Minibinder design against a putative acetyltransferase from Eubacteriales

Target sequence: MNYIEASIDDLEQIIEMRLEYIASDQGAIKTEYIKAMKEKLPGYFTENIGKSIFVFVAKDNERIVSIVMLNIITKPSNPHFINGRVGEVLNVYTKKEYRKQGIASKLISMLLEFSKEKNLDYVELESTDEGYELYKKMGFKDSKSDYVYMKYEL

Starting binder: LRIEAELEELAARASPKDRARLEALYRLYGDEDDLFELLARIKETGDFSLAREWFRAYVERARQ

Here is the predicted structure of the unmutated complex.
């Protein structure tokens, strides 16, 4: 098993893994949405990989079998994030055949070490029920907000 | 399908990295007409770098 930061040379498999993750998380996806994502995702990663999005993968004989992504968001400095740089963990996904082997935890550890080297103020994620105990064991803590989440649909 | 048979033949000749790339492209874009033409060209030339070039061109066209 080879654990590495992926590059643009891995783009095809990154997109494949992104779509697999979304299907596993949200269930069956309408064909029109899949088509739209296949058209949008290459441009997104081409522009952002190695800049604001960082991809860590486990490869089995060059095949990506597990993936995590770090999205670095810059913000105006605040007492809660003095450096103005925060990380968001996305797309934590391991192919079914490779689960429960410590692969995801190793990738997230790489991501957290990278985040420390980049001087991020913190790293956050939204956990599934399935991932919650893993993240707790790794040192993630439940986050409670004094604010109400609100969204305006456009 | 005919494209699956072509992919299997090429995969047997490909390095592990080239095989992984071709399999991903097939799963993502296997219904694109020019993907079949790509596989035929790789078979004819033995040049697997054509897969990267095909995808780069796809990305560039989509960013238009």
């Amino acid at each position: 098993m080879n654990y590495i930061e992926a590059s643009i040379d891995d783009l095809e498999q990154i997109i494949e893994m992104r779509l697999e993750y979304i299907a596993s998380d949200q269930g069956a996806i309408k064909t029109e949405y899949i088509k739209a994502m296949k058209e949008k995702l290459p441009g997104y990663f081409t522009e952002n990989i190695g800049k604001s999005i960082f991809v860590f993968v486990a490869k089995d004989n060059e095949r990506i079998v597990s993936i995590v992504m770090l999205n670095i968001i810059t913000k105006p400095s605040n007492p809660h994030f003095i450096n103005g740089r925060v990380g968001e963990v996305l797309n934590v996904y391991t192919k079914k055949e490779y689960r429960k082997q410590g692969i995801a935890s190793k990738l997230i550890s790489m991501l957290l070490e990278f985040s420390k080297e980049k001087n991020l103020d913190y790293v956050e994620l939204e956990s599934t029920d399935e991932g919650y105990e893993l993240y707790k064991k790794m040192g993630f803590k439940d986050s409670k907000s004094d604010y109400v989440y609100m969204k305006y649909e456009l | 399908l005919r494209i699956e048979a072509e992919l299997e033949e090429l995969a047997a000749r490909a390095s592990p990295k080239d095989r992984a790339r071709l399999e991903a492209l097939y799963r993502l874009y296997g219904d694109e007409d020019d993907l079949f033409e790509l596989l035929a060209r790789i078979k004819e030339t033995g040049d697997f770098s054509l897969a990267r070039e095909w995808f780069r061109a796809y990305v560039e066209r989509a960013r238009q």

All structures and binding effects here, however plausible, were computed rather than measured.

1. Pro16Arg/Arg27Lys/Val59Asn gave weaker predicted binding than the starting design. In binder helix 2, Arg16 kept proline's contact with target Glu62 but lost Asn61, while Lys27 retained the salt bridge to target Glu16 and added one to Glu20. In helix 4, Asn59 still lay against target Pro42 and hydrogen-bonded to the Gly43 backbone. The added polar contacts brought no net benefit, and no single mutation could be blamed.

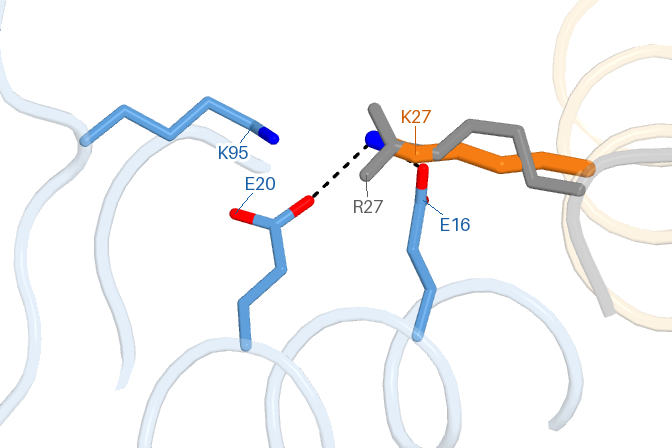
Arg27Lys near target Glu16, Glu20 and Lys95, with the old side chain gray, the new one orange and target residues blue. Throughout, dashed lines are the polar contacts of just the one model drawn; the text goes by what most predictions agree on, which may be fewer bonds.

2. With Pro16Val/Leu25Phe, predicted binding was weaker than for the starting design. Both helix 2 positions kept their partners, Val16 touching target Asn61 and Glu62, and Phe25 touching target Glu12. The contacts did not explain the decline.

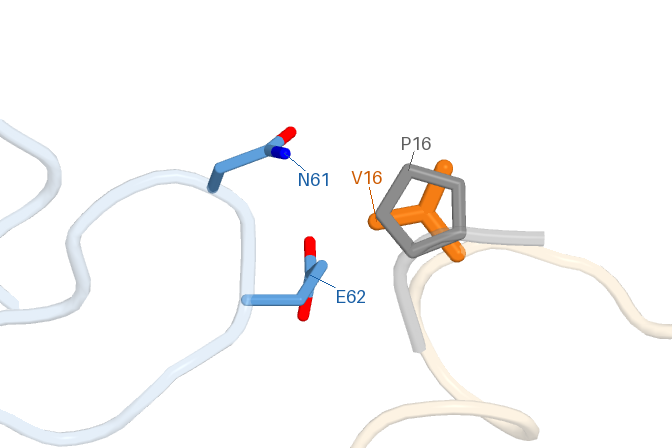
Pro16Val beside target Asn61 and Glu62.

3. Arg21Tyr made predicted binding much weaker, and the variant could not be placed reliably on the target. From helix 2, Arg21 had formed salt bridges with target Asp9 and Glu12 and a hydrogen bond to the Asp9 backbone. Uncharged tyrosine could not replace those salt bridges, which probably anchored the helix.

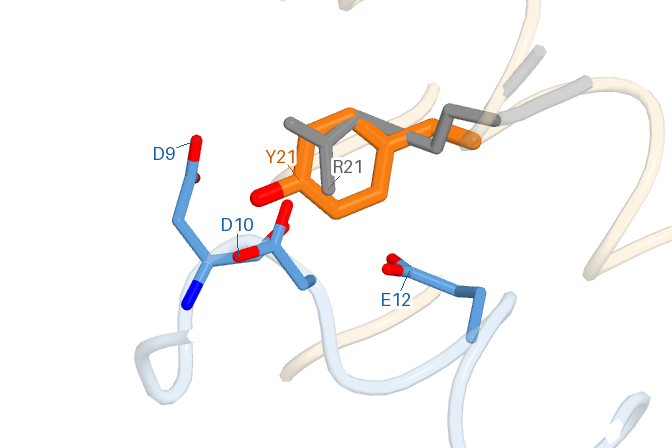
Arg21Tyr, overlaid on the earlier design's pose, with target Asp9, Asp10 and Glu12.

4. Ile3Gly strengthened predicted binding and became the best design so far. Neither side of this exchange, in a loop near the binder's N-terminus, made steady contact with the target. Binder Ala20 newly rested against target Glu62, so the effect may have been indirect, through a small adjustment of the fold or pose.

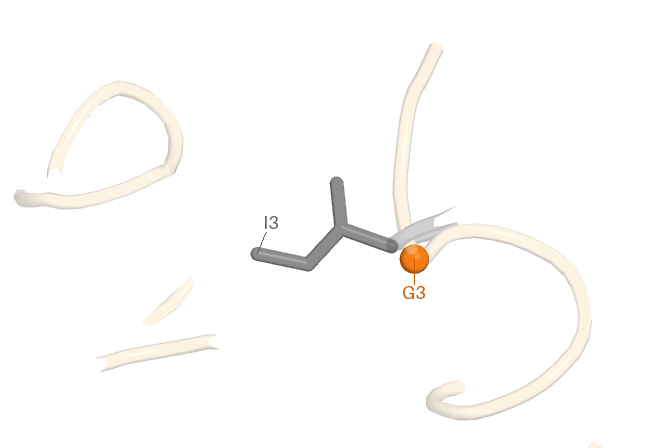
Ile3Gly, with no target residue near enough to be drawn.

5. Predicted binding was much weaker for Lys17Ile/Arg19Asp, which had no dependable bound structure. In helix 2, Lys17 had paired with target Asp9 and touched Glu62, while Arg19 had sat near the like charge of target Arg63. Removing two positive charges and adding a negative one plausibly suited this largely acidic surface poorly.

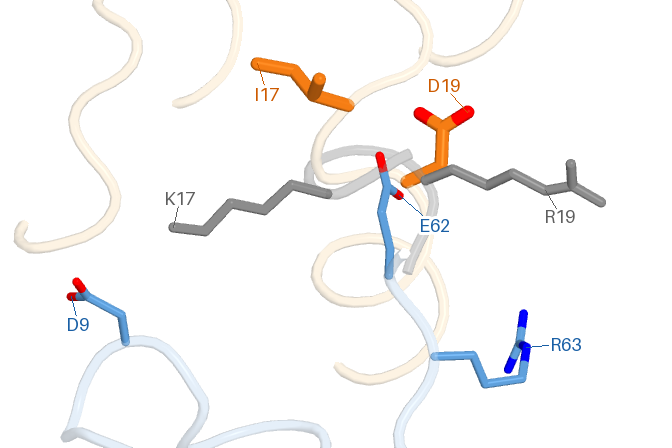
Lys17Ile/Arg19Asp with target Asp9, Glu62 and Arg63.

6. Leu28Gln led to much weaker predicted binding and left the binder's placement uncertain. Leu28, in helix 2, had nestled against target Glu12, Ile15 and Glu16, with its backbone hydrogen-bonded to Lys38. Glutamine has the same backbone, so the likelier problem was a polar amide where a nonpolar side chain had covered Ile15.

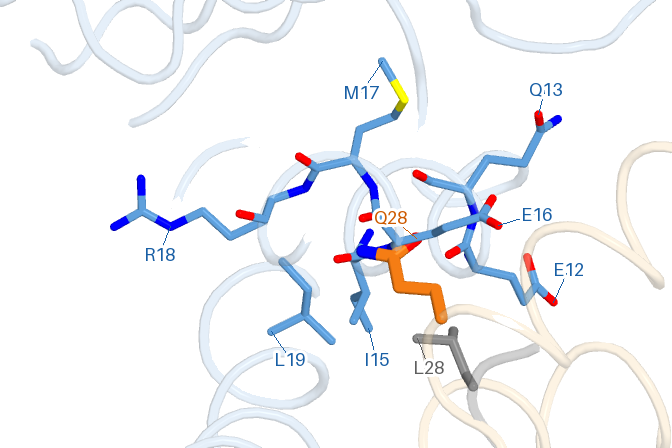
Leu28Gln, overlaid on the earlier design's pose, with target residues including Glu12, Ile15, Glu16 and Leu19.

7. For Arg21Phe, predicted binding was much weaker. The ring still touched target Glu12, but arginine's salt bridges and its hydrogen bond to the Asp9 backbone were gone. Binder Lys17 also lost its salt bridge to Asp9, and Pro16 left target Asn61 and Glu62. Arg21 thus appeared to hold this end of helix 2 in place, which bulk alone could not do.

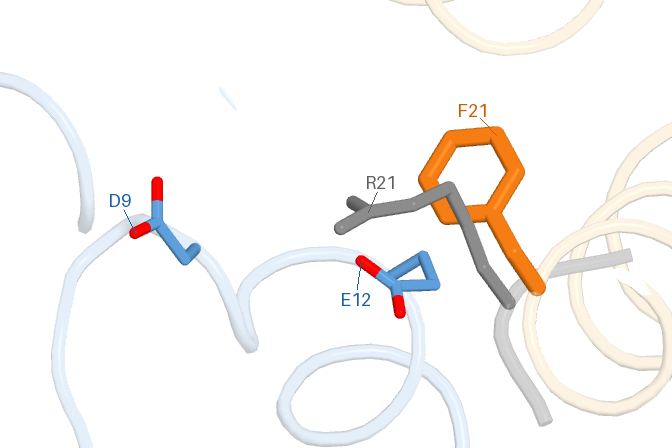
Arg21Phe beside target Asp9 and Glu12.

8. Leu25Lys weakened predicted binding. The lysine kept this helix 2 position's contact with target Glu12 and added a salt bridge to it. However, binder Pro16 lost target Asn61 and Glu62, and binder Ala24 lost Gln13. The new charge pair may have come at the cost of how well the helix sat.

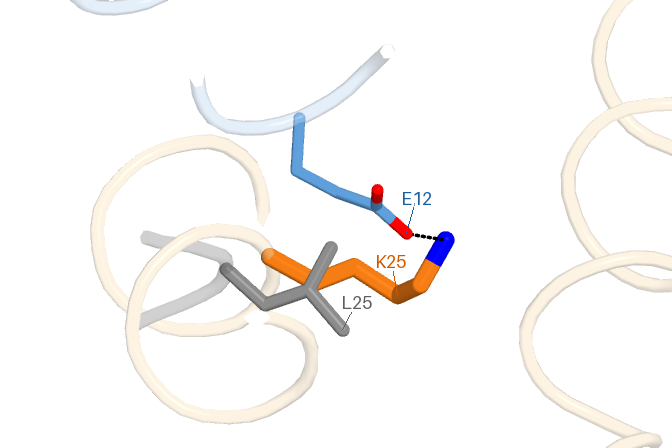
Leu25Lys beside target Glu12.

9. Glu23Lys/Tyr58Phe was predicted to bind much more weakly, with no clear binding arrangement. Glu23, in helix 2, had formed a salt bridge with target Arg63, whereas Tyr58, in helix 4, had only grazed target Lys38 and Glu39. Reversing the charge opposite Arg63 seemed the likelier cause, although it was not tested alone.

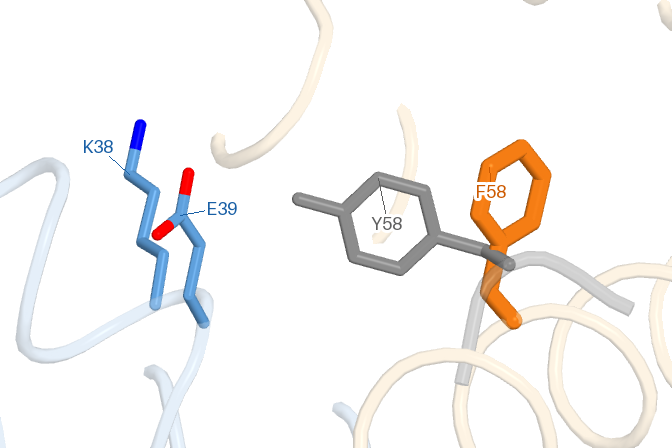
Tyr58Phe, overlaid on the earlier design's pose, with target Lys38 and Glu39.

10. Ala20Phe produced much weaker predicted binding, and the model did not settle on a trustworthy complex. The methyl group of Ala20 had fitted between helix 2 and target Glu62 and Arg63. There was probably too little room there for an aromatic ring.

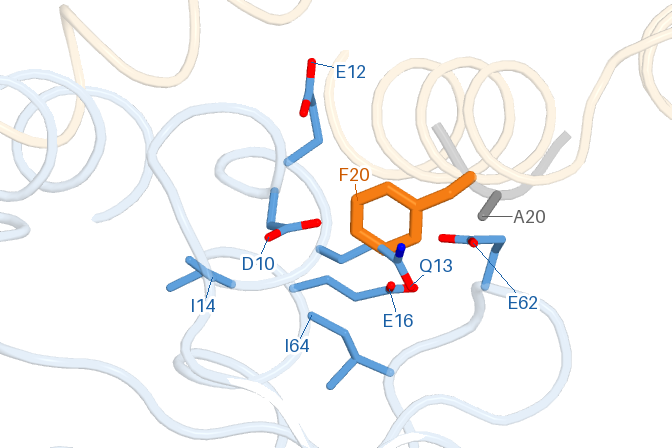
Ala20Phe, overlaid on the earlier design's pose, with target residues including Gln13, Glu62 and Ile64.

11. After Arg19Glu, predicted binding was much weaker and the pose was in doubt. This helix 2 arginine's only noted interaction had been its closeness to target Arg63, so an acid might have looked helpful. That local contact did not explain the result. Together with the Arg19Asp variant, it suggested that extra negative charge here was unwelcome, perhaps because so much of the surrounding target was acidic.

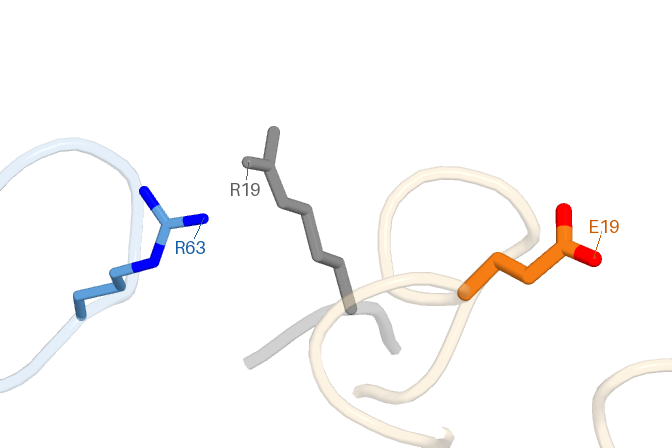
Arg19Glu, overlaid on the earlier design's pose, with target Arg63.

12. Leu28Ile/Tyr58Arg gave stronger predicted binding and, added to Ile3Gly, became the best design so far. In helix 2, Ile28 kept target Ile15, Glu16 and the hydrogen bond to Lys38, gave up Glu12, and packed against Leu19 and Lys38. Arg58, in helix 4, had no persistent target contact. Binder Ala24 also reached target Glu16, and binder Asp31 formed a salt bridge with Lys38. Keeping position 28 nonpolar probably preserved the fit, but the gain could not be assigned to either mutation.

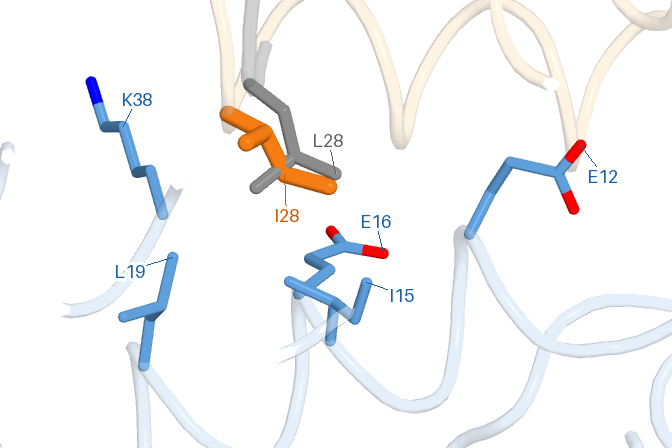
Leu28Ile with target Glu12, Ile15, Glu16, Leu19 and Lys38.

13. Predicted binding was stronger with Leu7Phe/Arg27His/Ile28Leu, and this variant was carried forward. Position 7, in helix 1, made no steady target contact before or after. Arg27 had formed salt bridges with target Glu16 and Glu20, but had also lain near target Arg63 and Lys95. His27 hydrogen-bonded to Glu16 and, being mostly neutral, may have eased that repulsion. The restored Leu28 no longer reached target Leu19, and binder Asp31 lost its salt bridge to Lys38. Those contacts were apparently dispensable, though only the combination was tested.

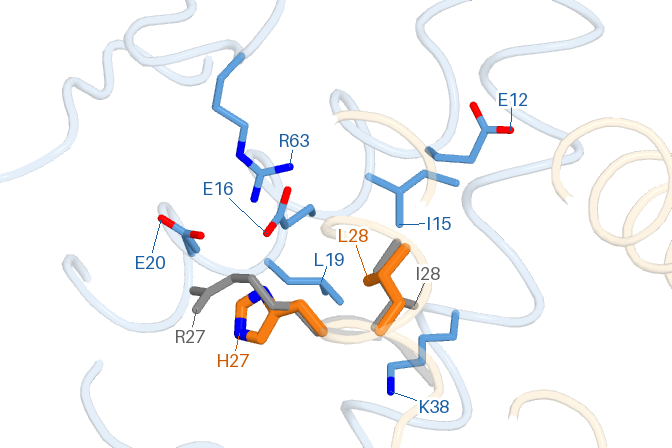
Ile28Leu and Arg27His with target residues including Ile15, Glu16, Glu20, Lys38 and Arg63.

14. Glu4Arg/Lys17Arg/Leu39Arg made predicted binding much weaker. Positions 4 and 39, in helices 1 and 3, had no lasting target contact, and Arg17 kept lysine's contacts with target Asp9 and Glu62. Binder Arg58 gained a salt bridge to target Glu39, and Tyr29 a hydrogen bond to the Lys38 backbone. However, binder Arg21 lost its salt bridge to Asp9, and Pro16 left target Asn61 and Glu62. Adding arginines seemed to disturb the anchoring of helix 2, despite the acidic target.

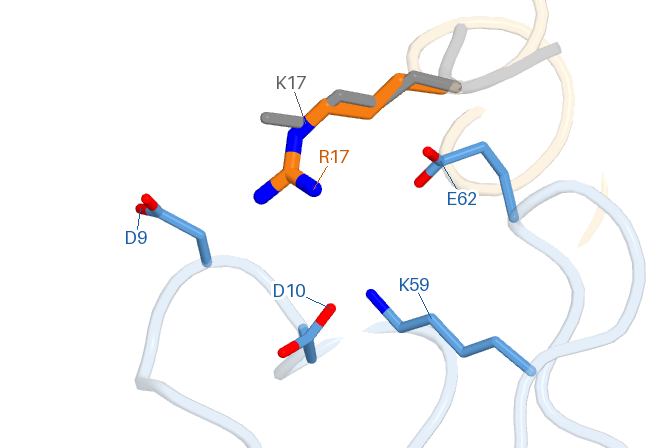
Lys17Arg with target Asp9, Asp10, Lys59 and Glu62.

15. Pro16Ala left predicted binding about the same, so the best design so far kept its proline. Alanine still touched target Glu62 but no longer Asn61, suggesting that the Asn61 contact at this end of helix 2 contributed little.

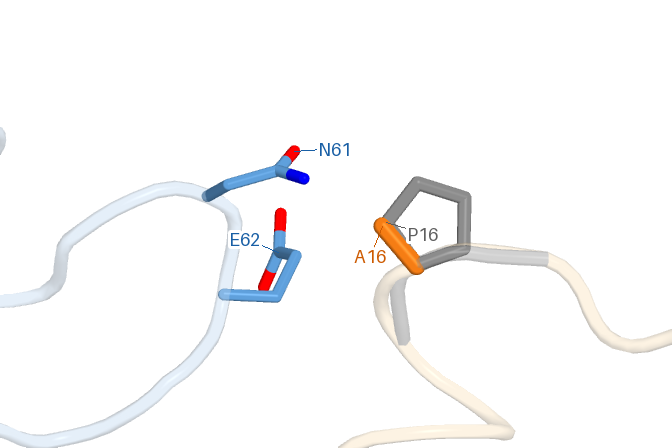
Pro16Ala beside target Asn61 and Glu62.

16. Much weaker predicted binding followed Ala20Tyr/Ala24Gln/Ala62Gly, and no credible complex emerged. In helix 2, Ala20 had lain against target Glu62 and Arg63, and Ala24 against Glu12, Gln13 and Glu16. Ala62, in helix 4, had merely brushed target Glu39. Crowding along helix 2 was a plausible cause, consistent with Ala20Phe, but the mutations were not separated.

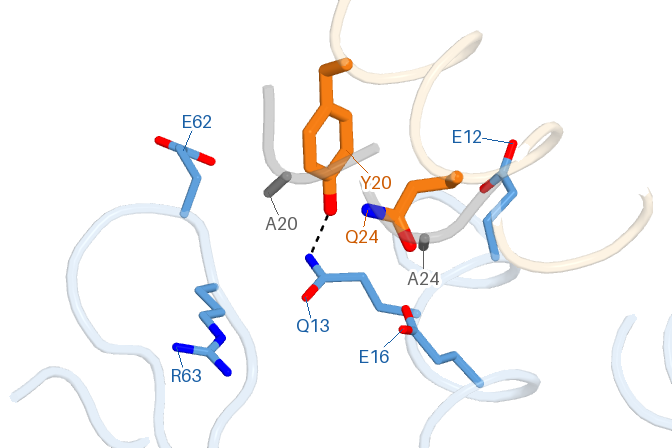
Ala24Gln and Ala20Tyr with target Glu12, Gln13, Glu16, Glu62 and Arg63.

17. With Glu23Lys/Leu28Lys/Arg56Tyr, predicted binding was much weaker and the docking unreliable. Lys23 again put a positive charge where glutamate had paired with target Arg63, and Lys28 put one where leucine had covered target Ile15. Arg56, in helix 4, had made only slight contact with target Asp9. Either helix 2 mutation could have been responsible.

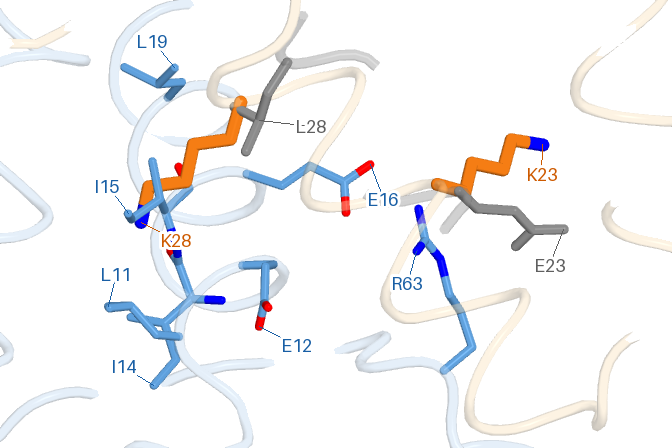
Leu28Lys and Glu23Lys, overlaid on the earlier design's pose, with target residues including Ile15, Glu16, Leu19 and Arg63.

18. Ala24Asp was predicted to bind much more weakly, and its position on the target was unresolved. Ala24 had sat snugly on helix 2 against target Glu12, Gln13 and Glu16. Aspartate probably brought both unwanted bulk and a repelling charge to the space between those glutamates.

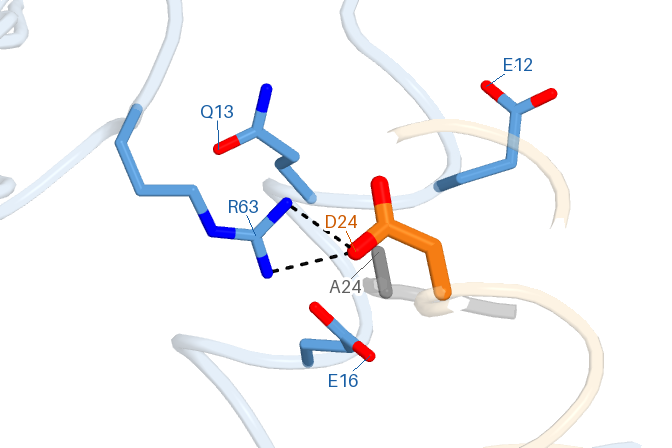
Ala24Asp with target Glu12, Gln13, Glu16 and Arg63.

19. Arg21Gln gave much weaker predicted binding. Glutamine kept the hydrogen bond to the target's Asp9 backbone but lost the salt bridges to Asp9 and Glu12. Binder Lys17 also lost Asp9, and Leu28 no longer packed against target Lys38. With the tyrosine and phenylalanine variants, this suggested that position 21 needed a positive charge, for which hydrogen bonding alone was no substitute.

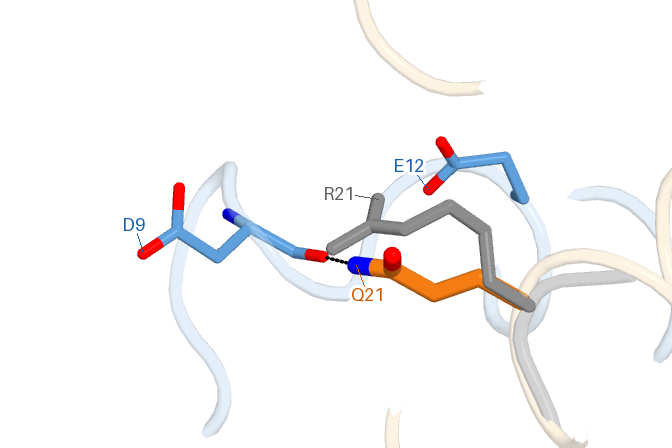
Arg21Gln beside target Asp9 and Glu12.

The best design overall was variant 13, which differed from the start by Ile3Gly/Leu7Phe/Arg27His/Tyr58Arg. Its predicted binding was much stronger than the starting design's, and its interface was modelled with confidence.

Final binder: LRGEAEFEELAARASPKDRARLEALYHLYGDEDDLFELLARIKETGDFSLAREWFRARVERARQ

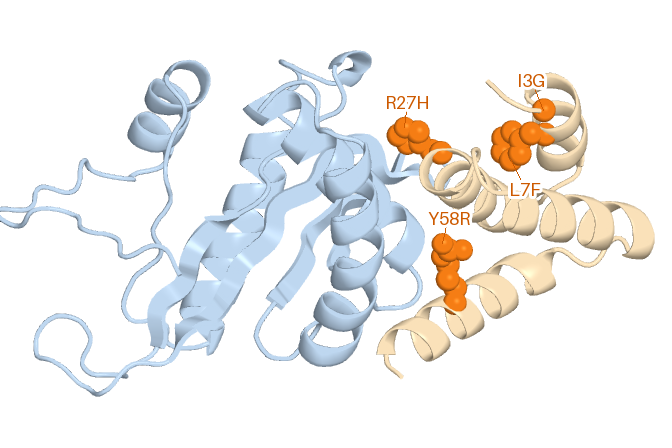
The whole final complex, with the target pale blue, the binder pale orange and the side chains that differ from the start as orange spheres.

The predictions favored a binder whose helix 2 matched the target's charges position by position. Arg21, paired with target Asp9 and Glu12, had the clearest support. Lys17 facing Asp9, Glu23 facing Arg63 and His27 facing Glu16 completed the pattern, though none was changed alone.

They also favored small alanines at binder positions 20 and 24, leucine at 25 against target Glu12, and leucine or isoleucine at 28 against target Ile15. Position 16 accepted proline or alanine. Binder Tyr29 against target Lys38, and Phe55 and Val59 of helix 4 against target Pro42, supplied further packing whose individual importance was untested. Mutations outside the steady contacts appeared in every improvement, so the rest of the fold seemed to matter too.

The changes to avoid, according to the predictions, were neutral residues at 21, aromatic rings at 20, acids at 19 or 24, lysine at 25, polar residues at 28 and, probably, lysine at 23. An extra salt bridge did not by itself mean stronger predicted binding.